# Single replacements in a minibinder against Slingshot homolog 2

The target is the tyrosine-protein phosphatase domain of human protein phosphatase Slingshot homolog 2.

Target sequence: SPTQIFEHVFLGSEWNASNLEDLQNRGVRYILNVTREIDNFFPGVFEYHNIRVYDEEATDLLAYWNDTYKFISKAKKHGSKCLVHCKMGVSRSASTVIAYAMKEYGWNLDRAYDYVKERRTVTKPNPSFMRQLEEYQGILLA

Starting binder sequence: GPTEEDLRIAQAIYRLAGSLAKSFQEFLIELRASGKATEEEIESLESGMREILRALQPVYRRLRQ

Structure prediction before any mutation:
């Protein structure tokens, strides 16, 4: 099942993103797809935003976190919920939810990471994404 | 608009897709934990299931229009 991290935010895998009934029952209307390799399953049913990146050391996720923040915040503003997903829900999407938590709630990286990891124990951003989250922390403090 | 039967069949497709996705995810968890499958084999299974779930979408959408 997808993991509820915040009232309006679910974190999950491509298989969570392919389960129309479950997503609708959870009140999800917004899907943030953080993959290059997984297509949107239900165009026209959900509102999608796509960050077309691979889970690789060279991937620059930081460049997209203001955009992803705006999209996740849009779901909250409309009284709805957002699924943030990648292939396995452990690295790309997890990093994005951690970044969201840092900006939205003013949390430092350790707190945001621990909050997500406690709820979704498979959370394991690749080392490059962890370095990018450290950089984002510095950006948010400036 | 859709008939009552169209909506019933659309609902059945919707439930089937959800059941397949859930069962497949549970299966992958067990398969990965077992160490009995290579990453290539797992990706092949994922690709096949992804195609099945995609194939259900046009029928579902047509019945709902």

Every structure and every change in binding described here is a computed prediction, not a measurement.

## Trial 1: L to W at position 53

Binder L53, in helix 2, becomes a much bulkier tryptophan. The starting design has no reliable placement on the target, so the leucine has no assignable partners. The replacement is predicted to be deleterious. The variant's placement is also uncertain, leaving no contacts to explain the result, and the starting design remains the parent sequence.

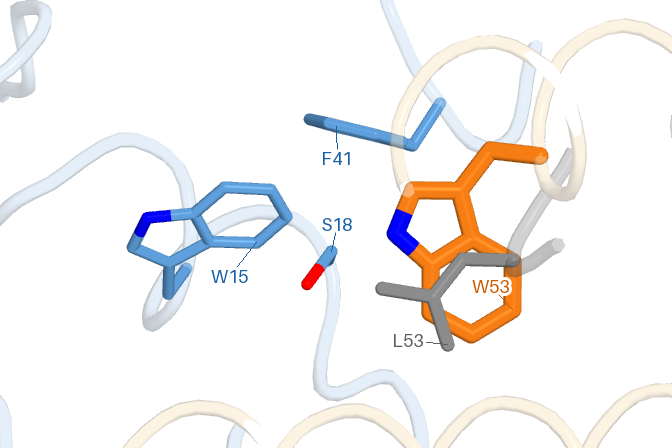
L to W at position 53, with the old side chain in gray, the new one in orange and target W15, S18 and F41 in blue. In every panel, a dashed line is a polar contact in that particular model; some don't hold up in repeat predictions, and the text doesn't count them.

## Trial 2: G to Y at position 18

In helix 1, binder G18, whose contacts are likewise unknown, gains a large aromatic side chain. This is predicted to be deleterious and is not kept. A glycine site may have little room for a ring, but without a trustworthy model of either complex that is only a guess.

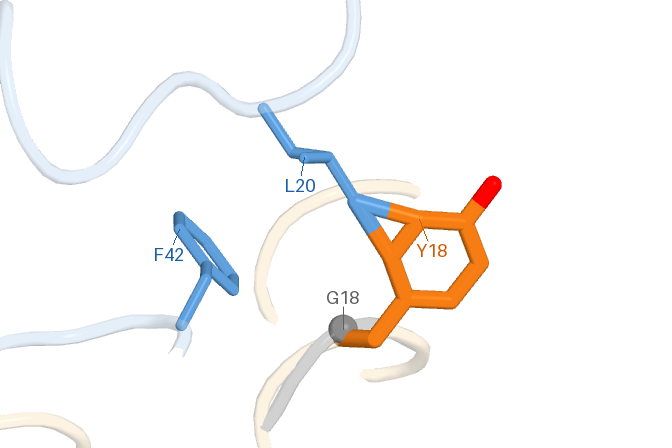
G to Y at position 18, with the old binder laid onto the new pose and target L20 and F42 drawn.

## Trial 3: M to L at position 49

Binder M49 in helix 2, also without defined partners, trades its flexible chain for a branched one. The predicted effect is deleterious, so methionine stays. Both residues are hydrophobic, which hints that shape matters, although the binding mode is too uncertain to show how.

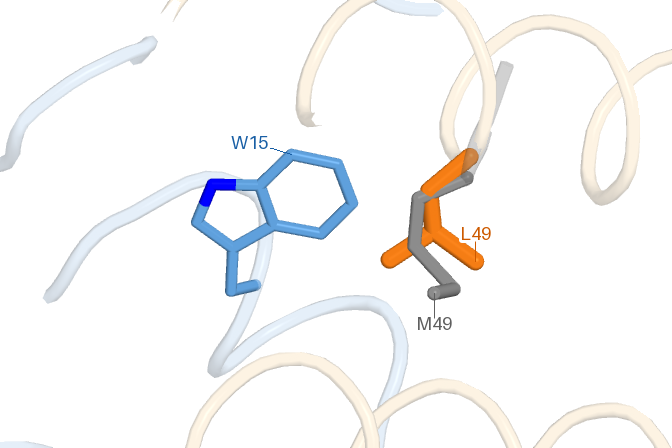
M to L at position 49, shown with target W15.

## Trial 4: R to N at position 54

A short, uncharged asparagine replaces binder R54 in helix 2, whose contacts cannot be assigned in the parent sequence. The change is predicted to be deleterious and is dropped. The variant has no dependable pose either, so lost reach cannot be separated from lost charge.

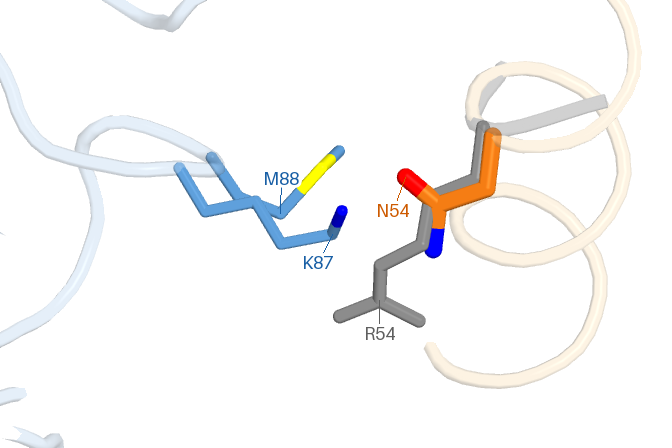
R to N at position 54, with the old binder laid onto the new pose and target K87 and M88 drawn.

## Trial 5: Q to Y at position 57

Binder Q57, another helix 2 residue with no established partners, becomes tyrosine. The replacement is predicted to be strongly beneficial, and this variant becomes the parent sequence.

The complex is now modelled with confidence, and Y57 rests against F42 in a target loop. A likely explanation is that the ring covers this hydrophobic side chain better than a polar amide can, helping to settle the binder in one orientation.

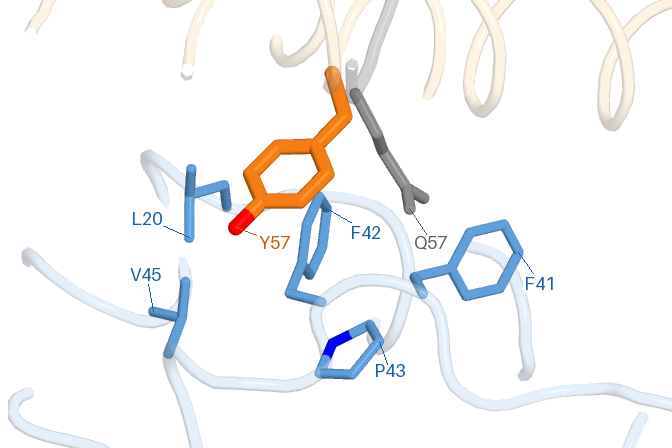
Q to Y at position 57, shown with target L20, F41, F42, P43 and V45.

## Trial 6: Y to L at position 60

Leucine replaces binder Y60, which sits in helix 2 against target L20. The prediction is neutral, and tyrosine is retained.

L60 only grazes target L20, while binder Y14 gains contact with target Q24 and binder E43 forms a salt bridge with target K87. These gains may offset the reduced packing, or the original contact may contribute little.

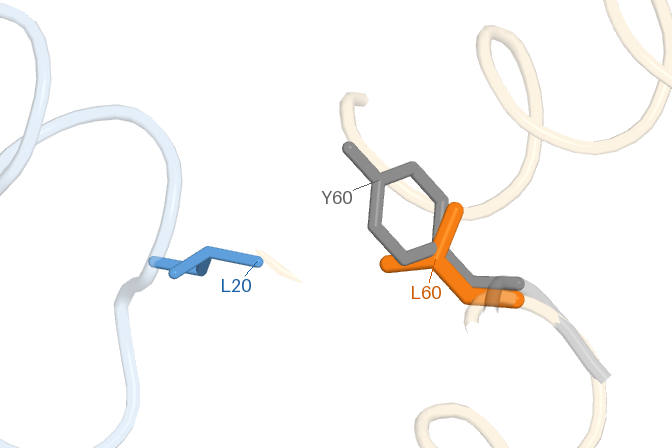
Y to L at position 60, shown with target L20.

## Trial 7: E to Q at position 46

Binder E46 in helix 2 becomes glutamine, similar in shape but uncharged. The glutamate lies against target W15 and forms a salt bridge with target K87, though it is also near the negative charge of target E14. The replacement is predicted to be strongly deleterious, so E46 stays.

Q46 still touches W15 but loses the salt bridge. New contacts from binder E43 to target K87 and from binder R50 to target W15 do not compensate. The charge pair at position 46 apparently outweighs any repulsion from E14.

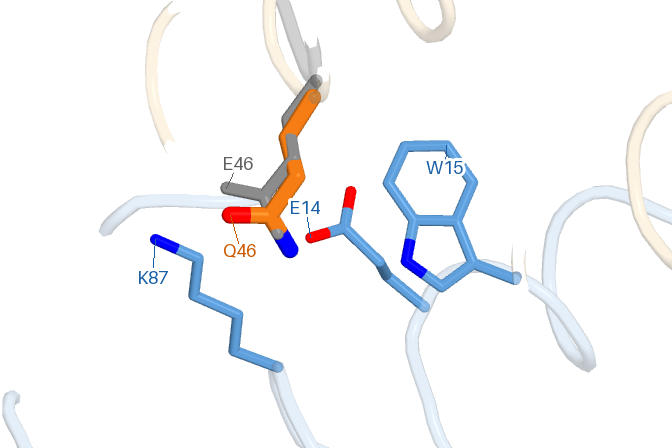
E to Q at position 46, shown with target E14, W15 and K87.

## Trial 8: K to L at position 22

Binder K22, a helix 1 residue that only brushes target N19, is changed to leucine. The predicted effect is strongly deleterious, and the parent sequence keeps its lysine.

L22 makes marginal contact with target S1 and N19. Binder Q25 gains a hydrogen bond to target N16, and binder R50 gains contact with target W15. None of this explains so large a penalty.

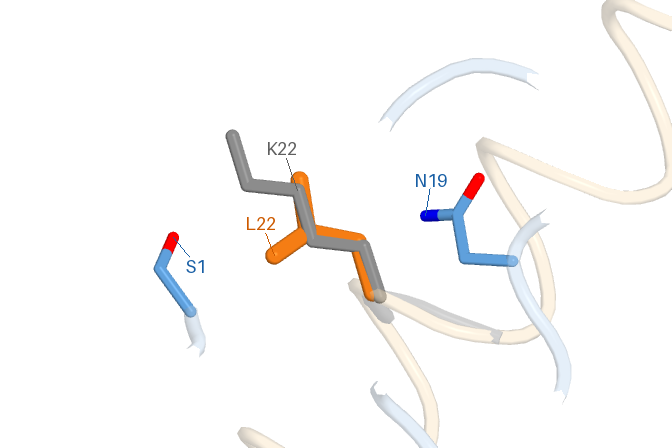
K to L at position 22, shown with target S1 and N19.

## Trial 9: R to F at position 54

This trial puts phenylalanine in place of binder R54. In the current parent sequence, the arginine hydrogen bonds to the backbone of target D39 and N40 and lies against D39 and F41. The change is predicted to be neutral and is not carried forward.

F54 loses the hydrogen bonds but contacts all three loop residues, and binder R50 picks up target W15 and I38. Packing may stand in for the polar contacts. A need for a large side chain would also fit the asparagine result, although that comes from a different parent sequence.

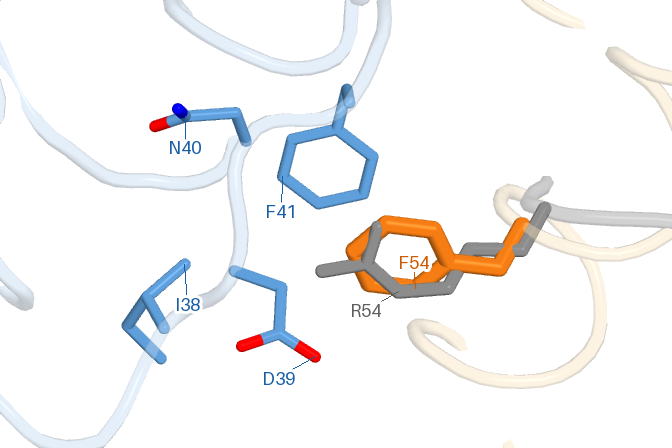
R to F at position 54, shown with target I38, D39, N40 and F41.

## Trial 10: Q to E at position 25

Binder Q25 in helix 1, which hydrogen bonds to target S13 and leans on target W15, becomes glutamate. This is predicted to be beneficial, and E25 joins Y57 in the parent sequence.

The glutamate keeps both contacts and adds hydrogen bonds to target N16 and the backbone of target S1. Binder R50 also comes against W15. A carboxylate accepts hydrogen bonds through both oxygens, which may suit this cluster of donors better than an amide does.

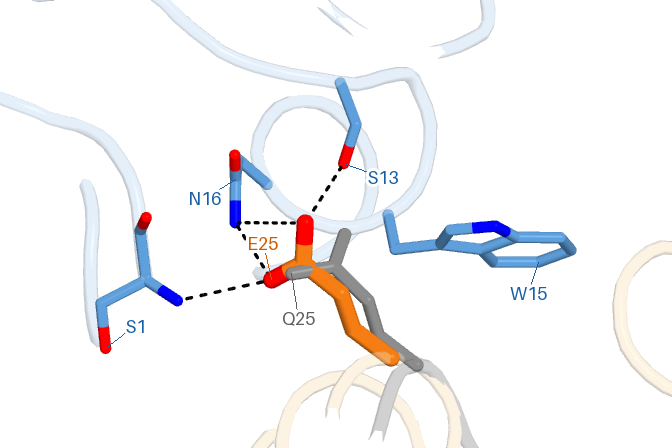
Q to E at position 25, shown with target S1, S13, W15 and N16.

## Trial 11: R to N at position 32

Asparagine replaces binder R32, a helix 1 residue in glancing contact with target M88. The outcome is predicted to be neutral, and arginine stays.

N32 has no persistent partner on the target, and binder R54 loses its packing against target D39. Position 32 seems peripheral enough to be shortened at little cost.

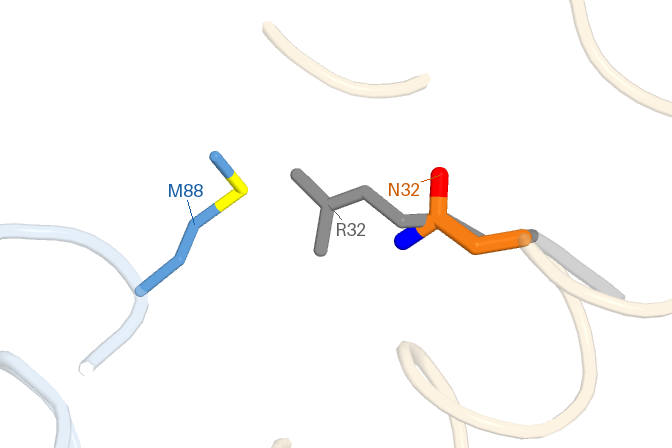
R to N at position 32, shown with target M88.

## Trial 12: F to M at position 24

Binder F24 in helix 1, which sits against target W15, becomes methionine. The prediction is neutral, leaving the parent sequence unchanged.

M24 also contacts W15, although binder R50 no longer does. This position probably needs hydrophobic bulk against the tryptophan more than it needs an aromatic ring.

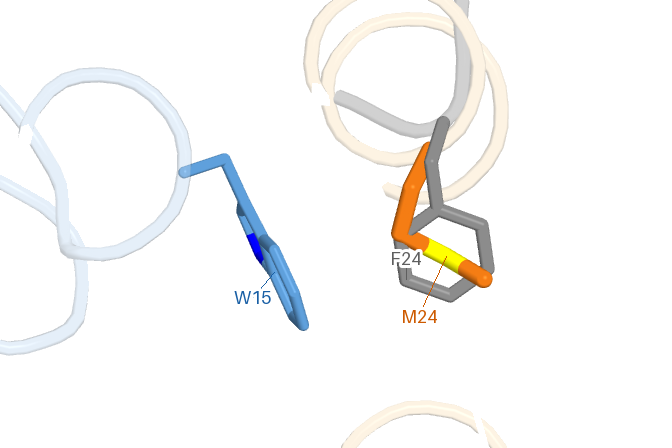
F to M at position 24, shown with target W15.

## Trial 13: A to P at position 21

Proline takes the place of binder A21, which meets target N19 from helix 1. The replacement is predicted to be deleterious and is discarded.

P21 touches both N19 and W15 on the target, but binder E25 loses its hydrogen bond to target S1, and binder R50 leaves W15. Proline lacks the backbone NH used in helical hydrogen bonding, so strain in helix 1 plausibly outweighs the added contact.

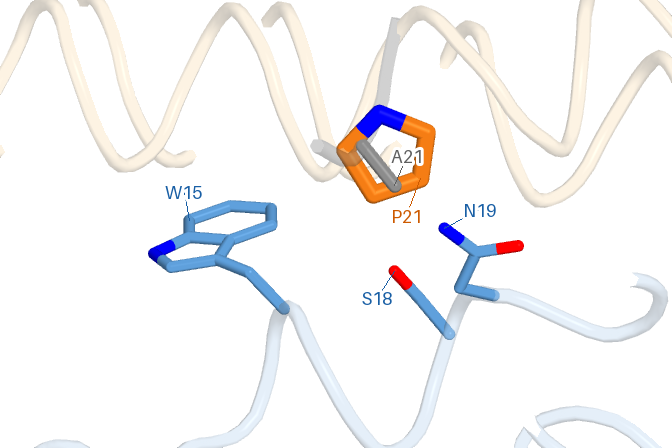
A to P at position 21, shown with target W15, S18 and N19.

## Trial 14: R to F at position 61

Binder R61 in helix 2 has no consistent contact with the target and is changed to phenylalanine. The predicted effect is beneficial, so the parent sequence now carries E25, Y57 and F61.

The new ring reaches target L20, F42 and V45. Binder Y57 also gains packing and a backbone hydrogen bond at target S18, while binder R50 and R54 lose packing against target W15 and D39, respectively. The benefit probably comes from covering more of the hydrophobic patch, one helical turn beyond Y57.

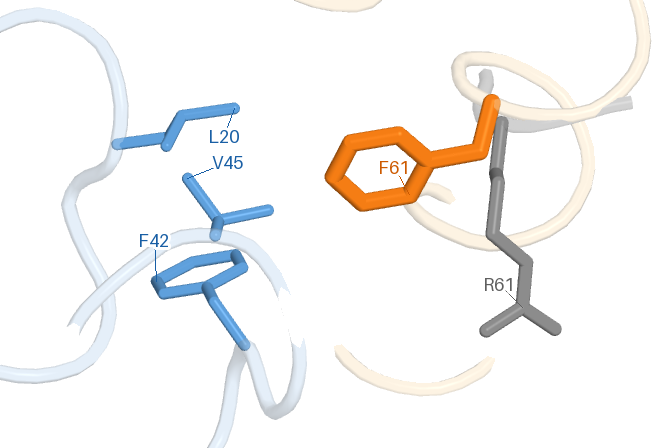
R to F at position 61, shown with target L20, F42 and V45.

## Trial 15: E to L at position 25

Leucine replaces binder E25, which hydrogen bonds to target S1, S13 and N16 and touches target W15. The change is predicted to be neutral, and glutamate is retained.

L25 keeps only the W15 contact, and a few packing contacts elsewhere disappear, including that of binder F61 with target L20. The hydrogen bonds therefore look dispensable in this parent sequence. Leucine may break even because it covers W15 without the cost of stripping water from a charge.

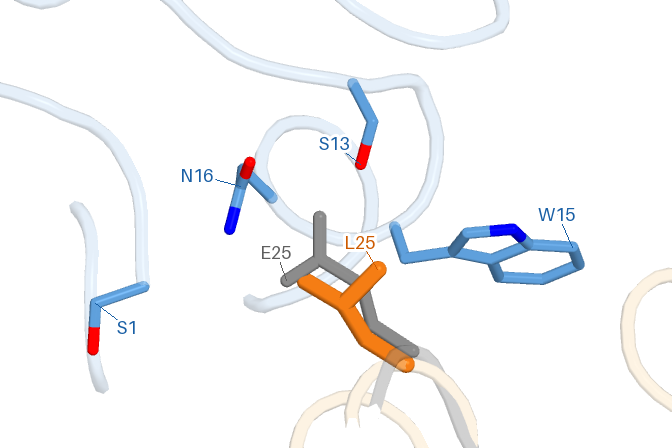
E to L at position 25, shown with target S1, S13, W15 and N16.

## Trial 16: A to S at position 21

Binder A21, still against target N19, gains a hydroxyl by becoming serine. This is predicted to be neutral and is not adopted.

S21 preserves the N19 contact and adds a hydrogen bond to target S18, which may merely replace one to water. Together with the proline result, this suggests that the site accepts small residues that leave the helical backbone intact.

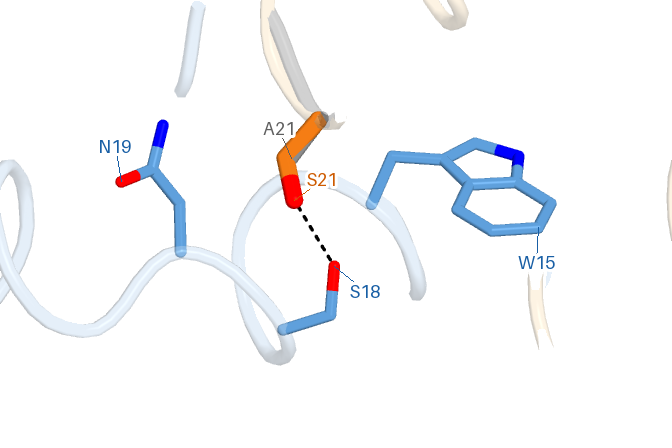
A to S at position 21, shown with target W15, S18 and N19.

## Trial 17: R to V at position 50

Binder R50 in helix 2 forms a salt bridge with target E14 and lies along target F41. Replacing it with valine is predicted to be strongly deleterious, so arginine stays.

V50 contacts target W15 and F41 but cannot pair with E14. Helix 1 gains contacts with W15, yet binder G18 and A21 lose theirs with target N19, and binder E25 loses its bond to target S13. The missing salt bridge and this rearrangement are likely causes, and valine's low helix propensity may contribute.

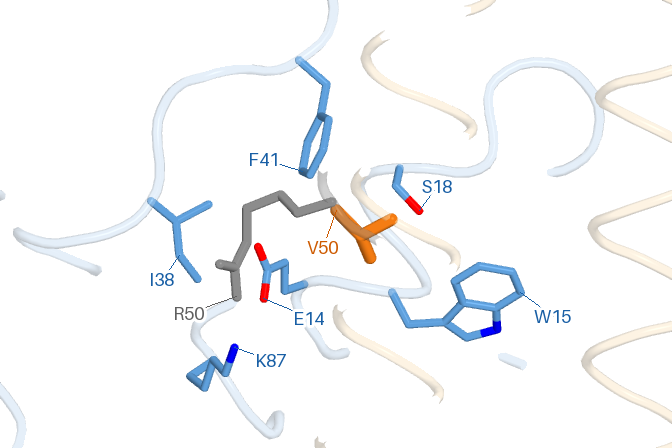
R to V at position 50, shown with target E14, W15, S18, I38, F41 and K87.

## Trial 18: Y to L at position 14

Binder Y14 in helix 1, which rests on target L20 and E21 and hydrogen bonds to target Q24, becomes leucine. The prediction is neutral, and tyrosine is kept.

L14 retains both packing contacts but loses the hydrogen bond, while binder Q11 gains one to target E21. Nonpolar bulk may be enough here, or the new bond may compensate.

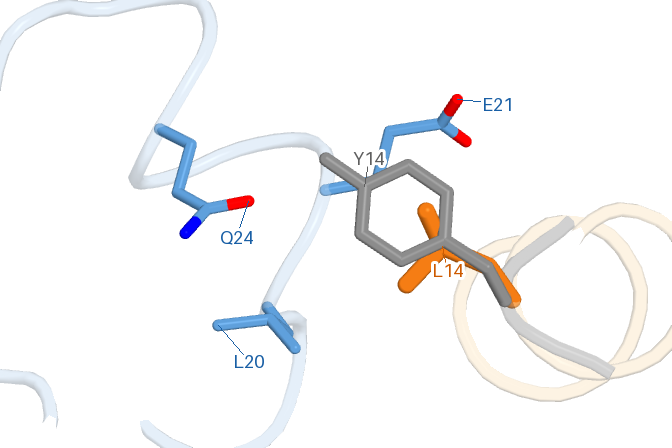
Y to L at position 14, shown with target L20, E21 and Q24.

## The best design and what the predictions favor

The best design of the series combines Q to E at position 25, Q to Y at position 57 and R to F at position 61. Its predicted binding is far better than that of the start, and its interface is modelled with confidence.

Final binder sequence: GPTEEDLRIAQAIYRLAGSLAKSFEEFLIELRASGKATEEEIESLESGMREILRALYPVYFRLRQ

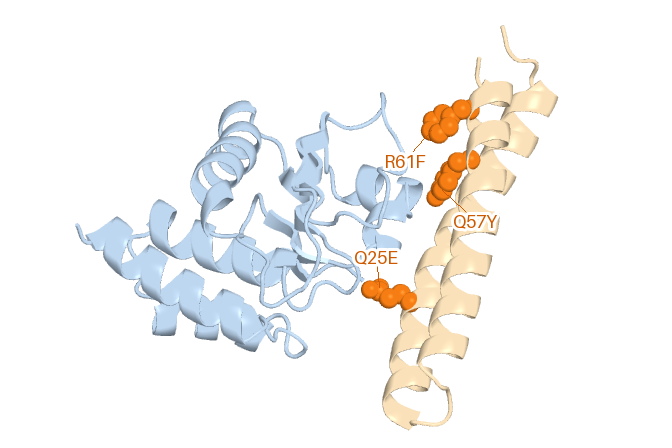
The whole final complex, with the target in pale blue, the binder in pale orange and the side chains that differ from the start as orange spheres.

The predictions favor a binder that covers two hydrophobic areas. The patch formed by target L20, F42 and V45 suits aromatic residues at binder positions 57 and 61, with Y57 giving the largest gain. Target W15 is surrounded by binder F24, L28, M49 and L53. Methionine serves as well at position 24, whereas leucine at 49 and tryptophan at 53 are disfavored, at least in the starting design.

They also favor two salt bridges, binder E46 with target K87 and binder R50 with target E14. Replacements that remove either carry a large predicted penalty even though packing survives.

Other binder positions allow more choice. Position 25 favors glutamate over glutamine but also accepts leucine, and position 54 takes arginine or phenylalanine. Leucine is tolerated at 14 and 60, serine at 21 and asparagine at 32. The remaining replacements to avoid are proline at 21, leucine at 22 despite the lysine's minimal contact, and, judging from the starting design, tyrosine at 18 and asparagine at 54.